Engineer: The target is an HTH deoR-type domain-containing protein from the Parcubacteria group: MKANAAKQNRKQKKLEKILGLLNTKGKITNDEVEKLLHVSDATATRYLSALEKEGRIRQVGKTGAGVVYTKV

The starting binder is an antibody Fv: VH: QVQLEQSGAEVKKPGSSVKVSCKASGPSLSDLVISWVRQAPGQGLEWMGRIRVEDGEANYAQKFQGRVTFTADKSTATSYMELRSLKSEDTAVYYCARIYIPGLVYYFDVWGLGTTVTVSS VL: DIVMTQSPLSLPVIPGEPASISCRSSQSLLSFFGYTYLDWYLQKPGQSPQLLIYLVSKRFSGVPDRFSGSGSGTDFTLTISRVEAEDVGVYYCLQSLNEIRFTFGGGTKLEIK

Predicted complex (target, then binder):
């Protein structure tokens, strides 16, 4: 109820920050998301994976070193 | 404010191709993303795919994969839709529409007037 | 692809009466973002489609407040509280869960009796 709505709102704001940074830079990395949001590598990866699964960003380059994300 | 101008009606024979243009004009045309949607006579709307004009990145609905190609000219803010190997079933009005993307939300806020393509022998 | 099913196909109404149009999706339209990506468009006779409602229930600029949207998950409804003659046309729902893959419903034709 209220707790779920507040949690979703905070997540939405974080995801909007990622998209905002991407609009500014054109490409972003996992490390940049970690810095932007002050979150763990695992959390940054989860957010980026969700954005990719739902068609907002795509991965460019191979997994690991050299991986960046761009807008679709 | 933003307007989408489409090329004129086309009459084509089966087996040929058609290329429809969609030129955007107005303020703030950065990051222009155009969808193509068609409507056969008496039928519903059918999404064909979309293209980002800045870099030409395109995505197609599965039904049209392999038969349609989207291209774009960033300098004129124009998108093109080419449909090949035309059949009578491709007779339709072809619309372009802008996808507006304010953050996490997006929708088709501006539509062209449509281009009638008639395929007949 | 996500299949969108609308009902009824045709809806004759008397001016001043309410109308409801149903849209059902083959899977949930609730995104990881917490939004539900279901939109409504109207195509008046001889015109291009125009946006009415986005994110289930949000009215687009200039849309009269007699139009409202509701629903969640896979079941959605567009309601017109008091139908006017200018409301005739074909109503389409659209799923926009994935920015690179959209699907329209089959349409509902609203007619004045």
């Amino acid at each position: 109820m209220k707790a779920n709505a507040a949690k979703q709102n905070r997540k939405q704001k974080k995801l909007e920050k990622i998209l905002g940074l991407l609009n500014t830079k054109g490409k972003i990395t996992n490390d940049e998301v970690e810095k932007l949001l002050h979150v763990s590598d695992a959390t940054a990866t989860r957010y980026l994976s969700a954005l990719e699964k739902e068609g907002r960003i795509r991965q460019v380059g191979k997994t690991g070193a050299g991986v960046v994300y761009t807008k679709v | 404010q933003v307007q989408l101008e489409q090329s004129g009606a086309e009459v084509k024979k089966p087996g040929s191709s058609v290329k429809v243009s969609c030129k955007a004009s107005g303020p703030s045309l950065s990051d222009l993303v155009i969808s193509w949607v068609r409507q056969a006579p008496g039928q519903g709307l059918e999404w064909m795919g979309r293209i980002r004009v800045e870099d030409g990145e395109a995505n197609y609905a599965q039904k049209f994969q392999g038969r349609v190609t989207f291209t774009a000219d960033k300098s004129t803010a124009t998108s093109y839709m080419e449909l090949r190997s035309l059949k009578s079933e491709d007779t339709a009005v072809y619309y372009c529409a802008r996808i507006y993307i304010p953050g996490l939300v997006y929708y088709f806020d501006v539509w062209g007037l449509g281009t009638t393509v008639t395929v007949s022998s | 692809d996500i299949v969108m099913t609308q009902s009824p196909l045709s809806l004759p109404v008397i001016p001043g009466e309410p109308a409801s149009i149903s849209c059902r999706s083959s899977q949930s339209l609730l995104s990881f973002f917490g939004y539900t990506y279901l939109d409504w468009y109207l195509q008046k006779p001889g015109q291009s489609p125009q946006l009415l409602i986005y994110l289930v229930s949000k009215r687009f600029s200039g849309v009269p407040d007699r139009f409202s949207g509701s629903g969640s998950g896979t079941d959605f409804t567009l309601t017109i509280s008091r139908v006017e003659a200018e409301d005739v046309g074909v109503y389409y729902c659209l799923q926009s869960l994935n920015e690179i893959r959209f699907t329209f419903g089959g349409g509902t034709k609203l007619e004045i009796k």

Where do they meet?

Analyst: Light-chain CDR1 lies against the target's helices, around Lys11, Gln12, Leu15, Tyr47 and Ala50. Both CDR3 loops reach target Arg56, and heavy-chain CDR2 meets Arg58, Lys71 and Val72. Numbering is sequential along each chain, and residues without a chain label are the target's. Every structure and outcome here is a computed prediction, not a laboratory measurement.

Engineer: Light-chain Phe32 rests against Lys11, Leu15, Tyr47 and Ala50, and its backbone hydrogen-bonds to Lys11 and Glu54. Does F32V improve binding?

Analyst: No, it's predicted to be roughly neutral, so the starting design stays. Valine may preserve some hydrophobic contact, but the variant's placement is too uncertain to tell.

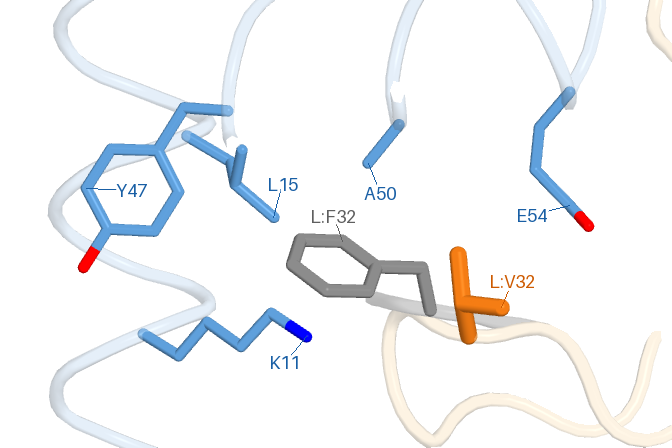
Light-chain F32V near target Lys11, Leu15 and Tyr47, with the old side chain gray, the new one orange and target residues blue. Here and below, any dashes link polar atoms that lie close in one sampled model; the discussion ignores those that don't recur across predictions.

Engineer: Light-chain Phe33 contacts Leu15, Leu51 and Arg56, with a backbone hydrogen bond to Gln12. What is the expected affinity change for F33V?

Analyst: A predicted increase, making this the best design so far. Valine keeps the Gln12 bond and the Leu15 contact. Light-chain Ser31, Asn98 and Glu99 gain hydrogen bonds around Lys53 and Glu54, so a smaller side chain may let the neighboring loops settle closer.

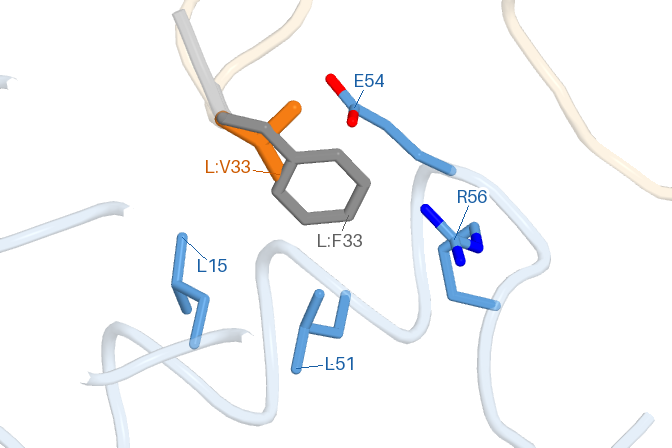
Light-chain F33V with target Leu15, Leu51, Glu54 and Arg56.

Engineer: Heavy-chain Asn59 has no consistent contact, and light-chain Leu97 only grazes Glu54. Could heavy-chain N59M with light-chain L97W give a tighter hold?

Analyst: No, the modelled hold is looser than in the best design so far. The methionine finds no partner, while the tryptophan leans on Glu54 and bonds to Arg56 through its backbone. Heavy-chain Arg50 and Arg52 lose contacts with Val72 and Lys71, respectively, which may outweigh the gains.

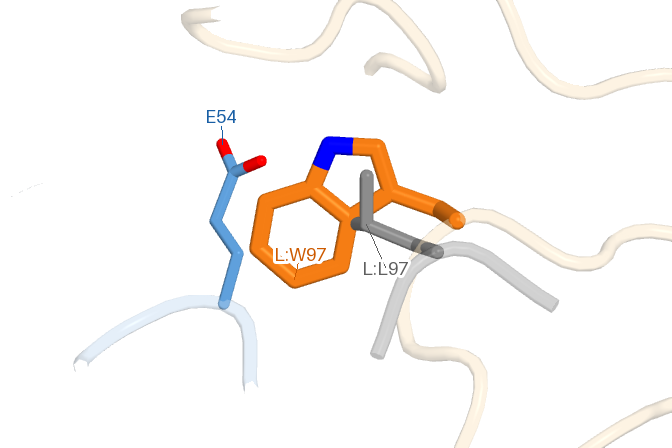
Light-chain L97W beside target Glu54.

Engineer: Light-chain Phe32 still covers Lys11, Leu15, Tyr47 and Ala50. Does F32Q improve binding?

Analyst: No, it makes predicted binding much worse, and no reliable pose emerges. A polar amide is probably a poor replacement for a ring lying against largely nonpolar surface.

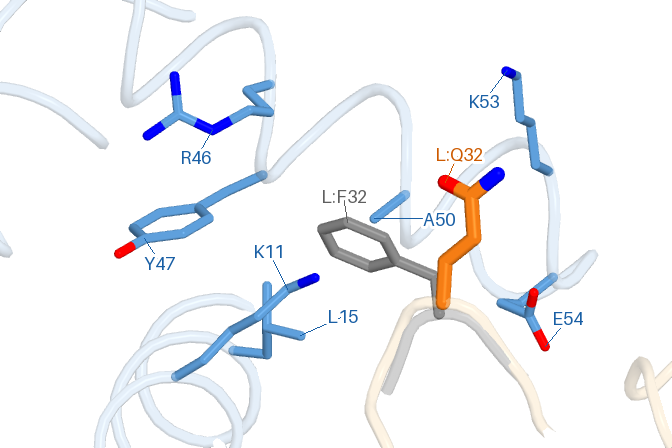
Light-chain F32Q among target Lys11, Leu15, Tyr47 and Ala50.

Engineer: Heavy-chain Arg52 sits near Arg58, lies against Lys71 and Val72, and bonds to their backbone. Light-chain Val33 holds Gln12 and Leu15. What is the expected affinity change for heavy-chain R52D with light-chain V33T?

Analyst: A large predicted decrease, with no dependable placement. Aspartate lacks arginine's reach and hydrogen-bond donors, and threonine brings a hydroxyl near Leu15. Either could be responsible.

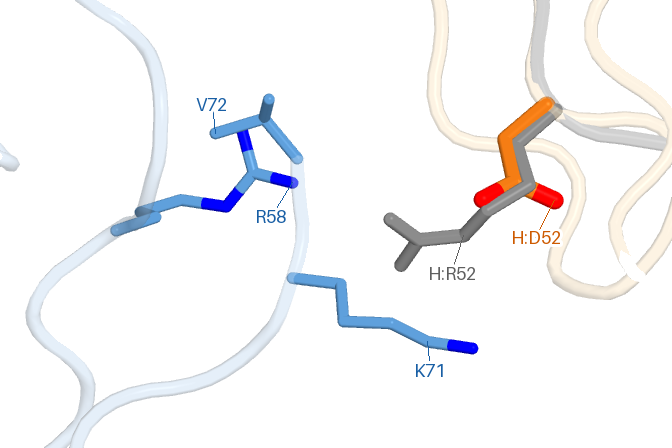
Heavy-chain R52D laid onto the earlier design's pose, with target Arg58, Lys71 and Val72.

Engineer: Light-chain Glu99 forms a salt bridge with Arg56 and a backbone bond with Glu54. Could light-chain E99F, together with heavy-chain R52D at that Lys71 and Val72 contact, tighten the hold?

Analyst: No, a far looser hold is predicted, and the pose is unresolved. Sharing R52D with the previous candidate makes that change a suspect, but it never appears alone.

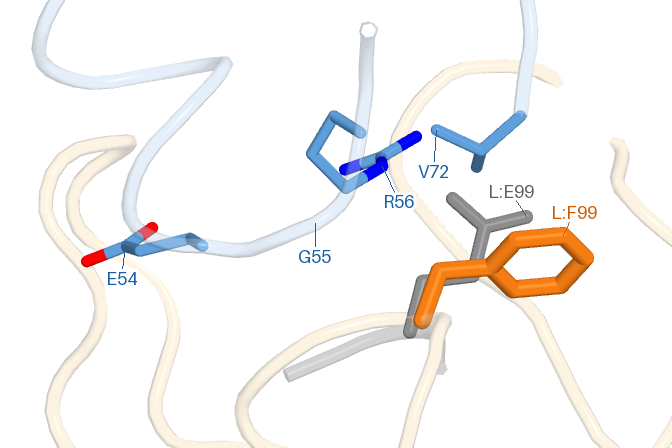
Light-chain E99F laid onto the earlier design's pose, with target Glu54, Gly55, Arg56 and Val72.

Engineer: Light-chain Tyr37 only brushes Arg56. Does Y37I improve binding?

Analyst: No, predicted binding is much worse, with no trustworthy pose. So light a contact doesn't explain the drop, though the tyrosine may support the surrounding loops.

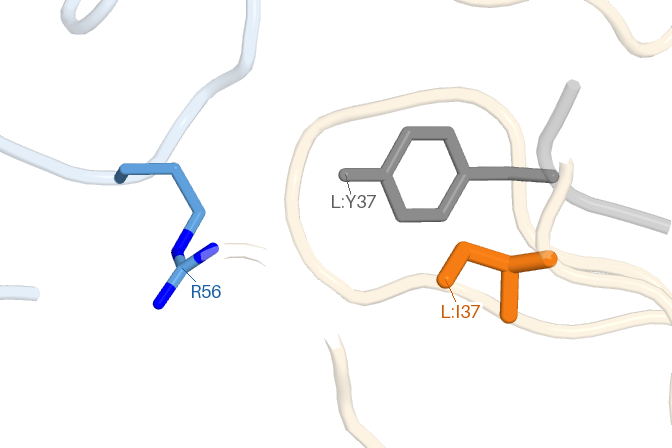
Light-chain Y37I near target Arg56.

Engineer: Light-chain Phe32 sits on the Leu15 and Tyr47 patch, and light-chain Ile100 touches Val72. What is the expected affinity change for F32K with I100H?

Analyst: A steep predicted decrease, and the binder can't be placed reliably. A positive charge beside Lys11 and a nonpolar patch seems unfavorable, but the histidine may contribute too.

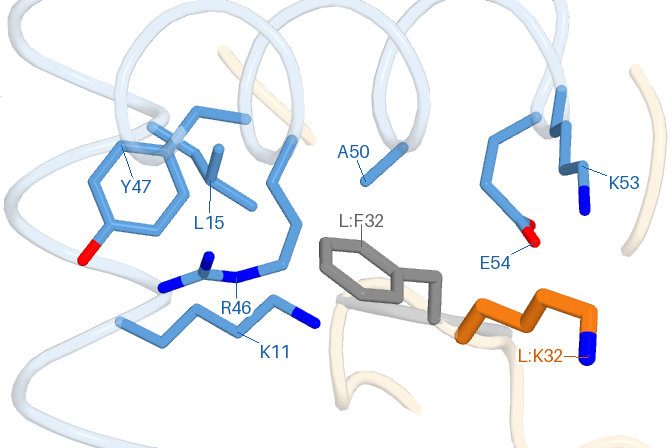
Light-chain F32K among target Lys11, Leu15, Tyr47 and Ala50.

Engineer: Heavy-chain Tyr106 lies against Arg56, and light-chain Ile100 against Val72. Could heavy-chain Y106N with light-chain I100T give a tighter hold?

Analyst: Yes, a tighter hold is predicted, and both join the best design so far. Each new residue only skims the target, and some heavy-chain contacts go, including a salt bridge to Arg58. However, light-chain Tyr37 now meets Arg56 and hydrogen-bonds to it. Reduced bulk may permit that, though the credit can't be divided.

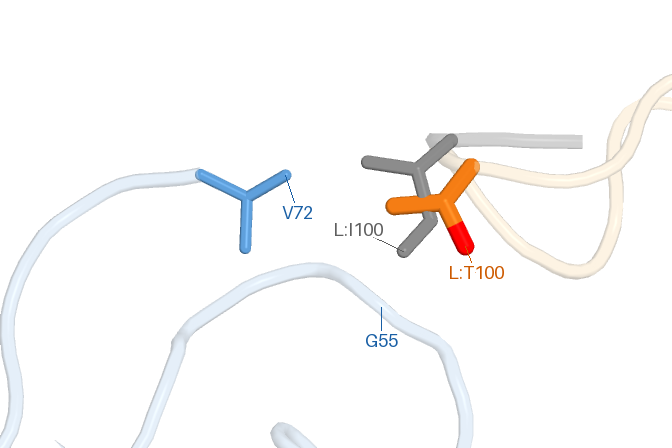
Light-chain I100T near target Gly55 and Val72.

Engineer: Heavy-chain Phe108 has no lasting contact with the target. Does F108L improve binding?

Analyst: No, it's roughly neutral in the prediction and isn't kept. Leucine also stays clear of the target, and light-chain Glu99 loses a contact with Gly55. A hydrophobic swap away from the interface probably matters little.

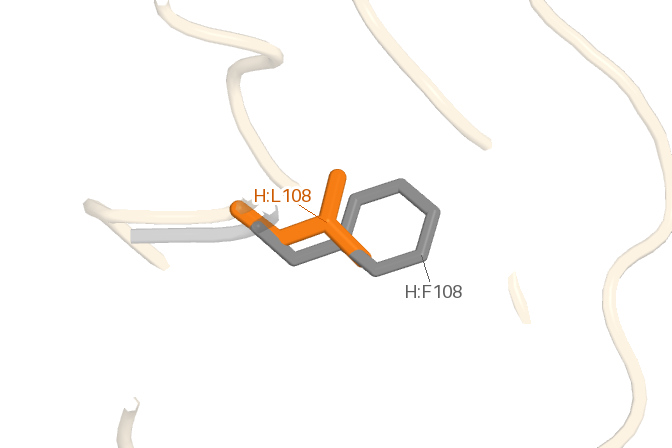
Heavy-chain F108L, with no target residue close enough to draw.

Engineer: Heavy-chain Pro102 has no regular partner. Light-chain Glu99 touches Gly55, bonds to the Glu54 backbone and pairs with Arg56. What is the expected affinity change for heavy-chain P102R with light-chain E99R?

Analyst: A predicted increase, so both enter the best design so far. Heavy-chain Arg102 makes no steady contact. Light-chain Arg99 keeps the Glu54 bond and rests against Arg56 despite their like charges. Heavy-chain Glu57 regains its salt bridge with Arg58, and heavy-chain Leu104 gains contact with Leu19 and a backbone bond to Glu16. The benefit may be indirect, perhaps from a loop reshaped without proline, but neither change is isolated.

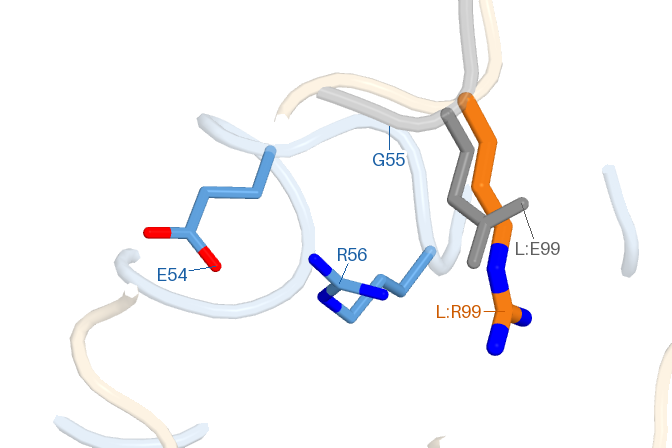
Light-chain E99R with target Glu54, Gly55 and Arg56.

Engineer: Heavy-chain Arg52 now lies against Lys71. Heavy-chain Leu104 contacts Gln12, Glu16 and Leu19, with that backbone bond to Glu16. Could R52L with L104F tighten the hold?

Analyst: No, a looser hold is expected. The new leucine touches Val72, and the phenylalanine spreads over Leu15, Glu16, Leu19 and Arg56. Heavy-chain Asp55 gains a salt bridge with Arg58, but the Glu16 bond and heavy-chain Arg50's packing against Val72 disappear, which may cost more.

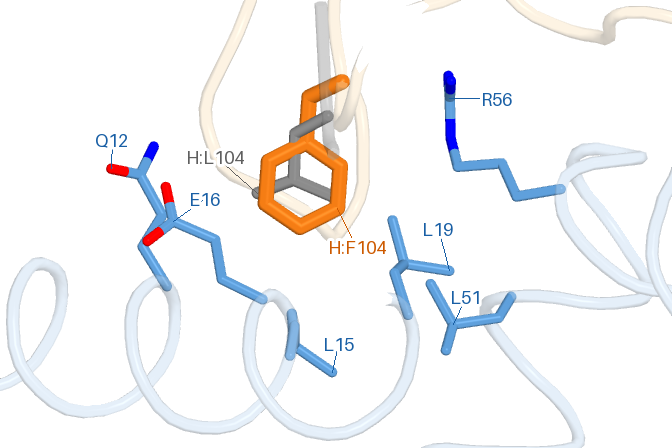
Heavy-chain L104F with target Leu15, Glu16, Leu19 and Arg56.

Engineer: Heavy-chain Arg50 sits against Val72 and bonds to its backbone, while light-chain Gly34 hardly reaches Gln8 and Gln12. Does heavy-chain R50W with light-chain G34Y improve binding?

Analyst: No, it makes modelled binding much worse. Tryptophan touches Val72 without the bond, and tyrosine covers Gln8, Lys11 and Gln12. Heavy-chain Arg52 leaves Lys71, and heavy-chain Leu104 loses its Glu16 bond. The added bulk may push the binder out of position.

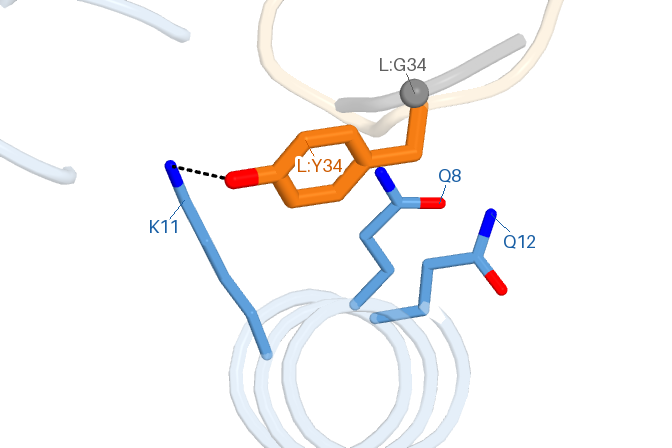
Light-chain G34Y with target Gln8, Lys11 and Gln12.

Engineer: Light-chain Ser31 hydrogen-bonds to Glu54, and light-chain Tyr37 lies against Arg56 and bonds to it. What is the expected affinity change for S31E with Y37L?

Analyst: A large predicted decrease, with no credible pose. Glutamate would face the like charge of Glu54, and leucine has no hydroxyl to offer Arg56. Either or both may matter.

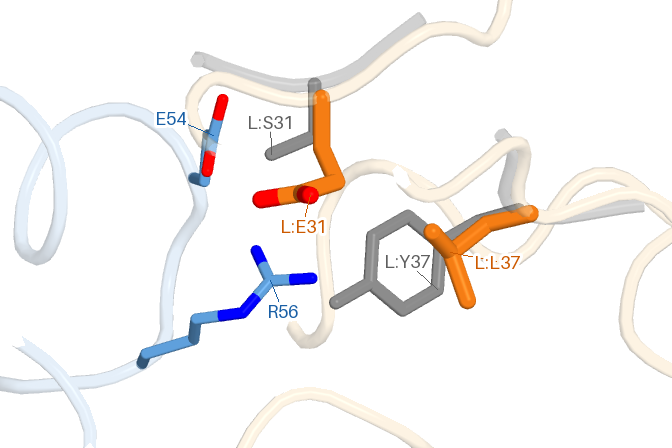
Light-chain S31E and Y37L with target Glu54 and Arg56.

Engineer: Heavy-chain Leu104 touches Gln12, Glu16 and Leu19, and light-chain Phe32 covers Lys11, Leu15, Tyr47 and Ala50. Could heavy-chain L104Y with light-chain F32N give a tighter hold?

Analyst: No, the computed hold is far looser. The tyrosine only rests on Glu16. The asparagine bonds to Glu54 and the Ala50 backbone but abandons Leu15 and Tyr47, and light-chain Val33 loses its Gln12 bond. New polar contacts apparently can't replace the hydrophobic packing lost across both positions.

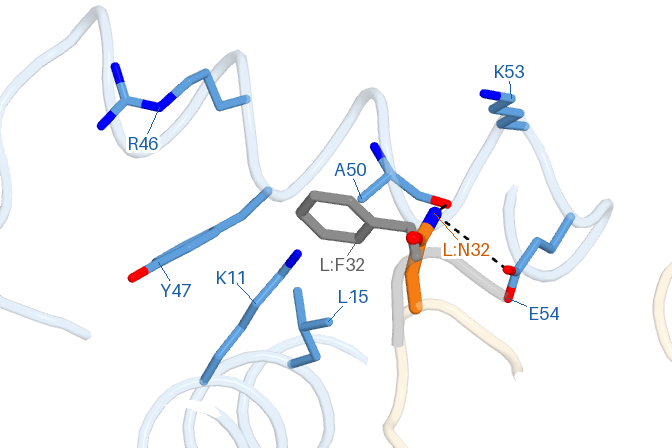
Light-chain F32N with target Leu15, Tyr47, Ala50 and Glu54.

Engineer: Heavy-chain Arg52 contacts Lys71. Light-chain Asn98 lies against Glu54 and bonds to the Lys53 backbone. Does heavy-chain R52K with light-chain N98S improve binding?

Analyst: No, predicted binding is worse. The lysine moves to Val72, and the serine bonds to the Glu54 backbone instead. Contacts with Arg56 and Arg58 appear elsewhere, but heavy-chain Leu104 again loses its Glu16 bond. Even conservative swaps may shift the fit.

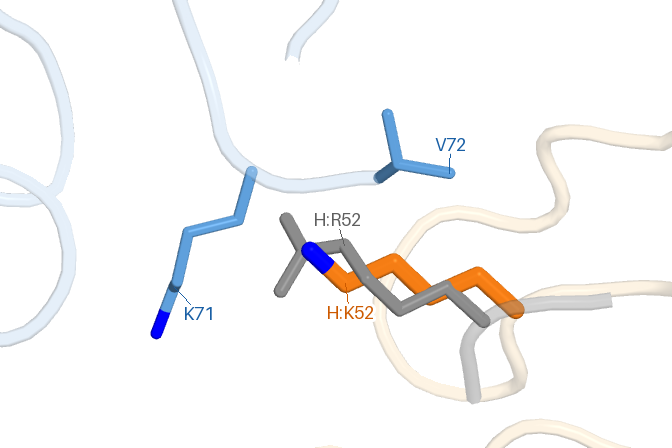
Heavy-chain R52K with target Lys71 and Val72.

Engineer: Light-chain Val33 touches Leu15 and bonds to Gln12 through its backbone, and light-chain Tyr35 rests on Gln12. What is the expected affinity change for V33H with Y35S?

Analyst: None to speak of is predicted, so neither is kept. Histidine contacts Lys11, Gln12 and Leu15 without the backbone bond, serine scarcely reaches Gln12, and light-chain Ser31 loses its Glu54 bond. The histidine's broader contact may offset those losses.

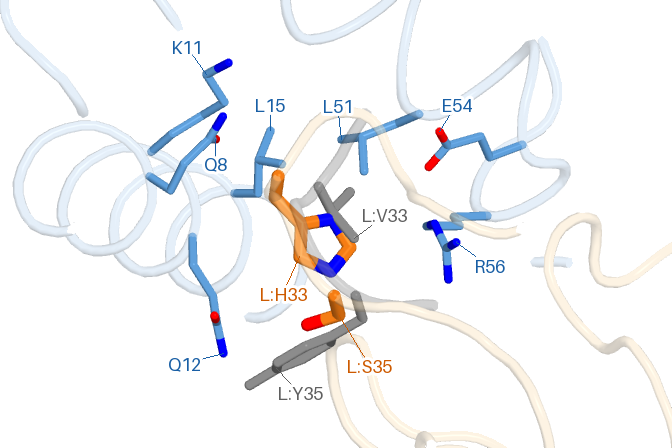
Light-chain V33H and Y35S with target Lys11, Gln12 and Leu15.

Engineer: Light-chain Ser31 bonds to Glu54, while light-chain Arg99 bonds to that residue's backbone and lies against Arg56. Could S31G with R99I tighten the hold?

Analyst: No, a much looser hold is predicted. Isoleucine keeps the backbone bond and touches Gly55 and Arg56, but glycine loses the Glu54 bond. Heavy-chain Asn106 gains a bond to Arg56, while backbone bonds from heavy-chain Leu104 to Glu16 and light-chain Leu97 to Arg56 vanish. Those losses probably outweigh removing the like charge.

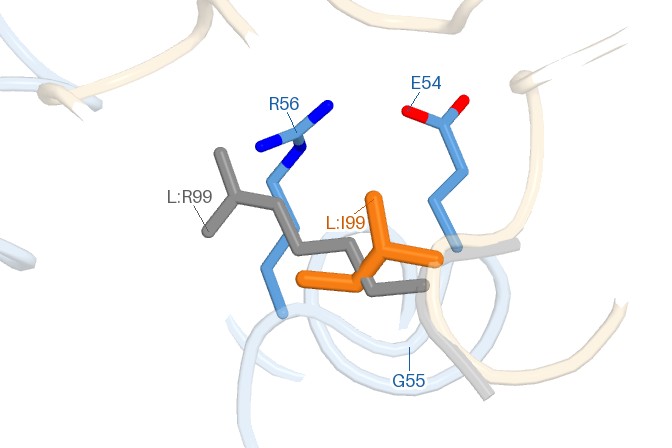
Light-chain R99I with target Glu54, Gly55 and Arg56.

Engineer: Which design comes out best overall?

Analyst: The one carrying light-chain F33V, E99R and I100T with heavy-chain P102R and Y106N. It is predicted to bind far better than the start, and its modelled interface is confident: VH: QVQLEQSGAEVKKPGSSVKVSCKASGPSLSDLVISWVRQAPGQGLEWMGRIRVEDGEANYAQKFQGRVTFTADKSTATSYMELRSLKSEDTAVYYCARIYIRGLVNYFDVWGLGTTVTVSS VL: DIVMTQSPLSLPVIPGEPASISCRSSQSLLSFVGYTYLDWYLQKPGQSPQLLIYLVSKRFSGVPDRFSGSGSGTDFTLTISRVEAEDVGVYYCLQSLNRTRFTFGGGTKLEIK

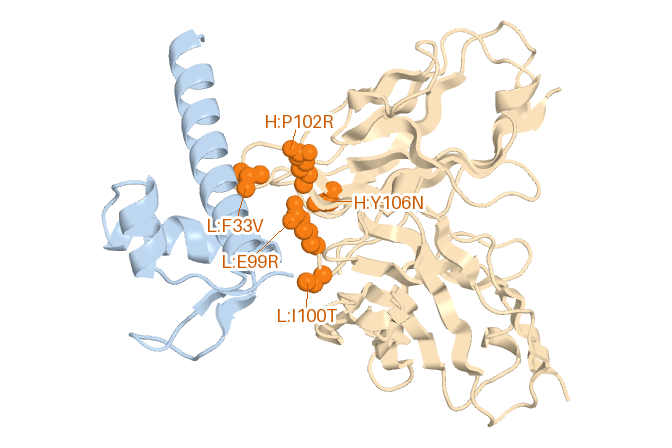
The whole final complex, with the target pale blue, the binder pale orange and side chains that differ from the start as orange spheres.

Engineer: What does this target want from a binder?

Analyst: The predictions favor hydrophobic side chains against its helices: light-chain Phe32 on Leu15 and Tyr47, a compact light-chain Val33 beside it, and heavy-chain Leu104 by Glu16 and Leu19. Around Lys53, Glu54 and Arg56, they favor hydrogen bonds from light-chain Ser31, Tyr37 and Asn98 and the light-chain CDR3 backbone, with smaller polar residues at light-chain 100 and heavy-chain 106. A salt bridge to Arg56 appears dispensable. At the target's C-terminal end, they favor heavy-chain Arg50 on Val72 and Arg52 on Lys71, with heavy-chain Asp31 and Glu57 pairing with Lys71 and Arg58.

They argue against polar residues at light-chain 32 and aliphatic ones at light-chain 37. Replacing heavy-chain Arg50 or Arg52, putting rings at heavy-chain 104 and removing the light-chain Ser31 hydroxyl also look unfavorable, though that evidence comes only from paired changes.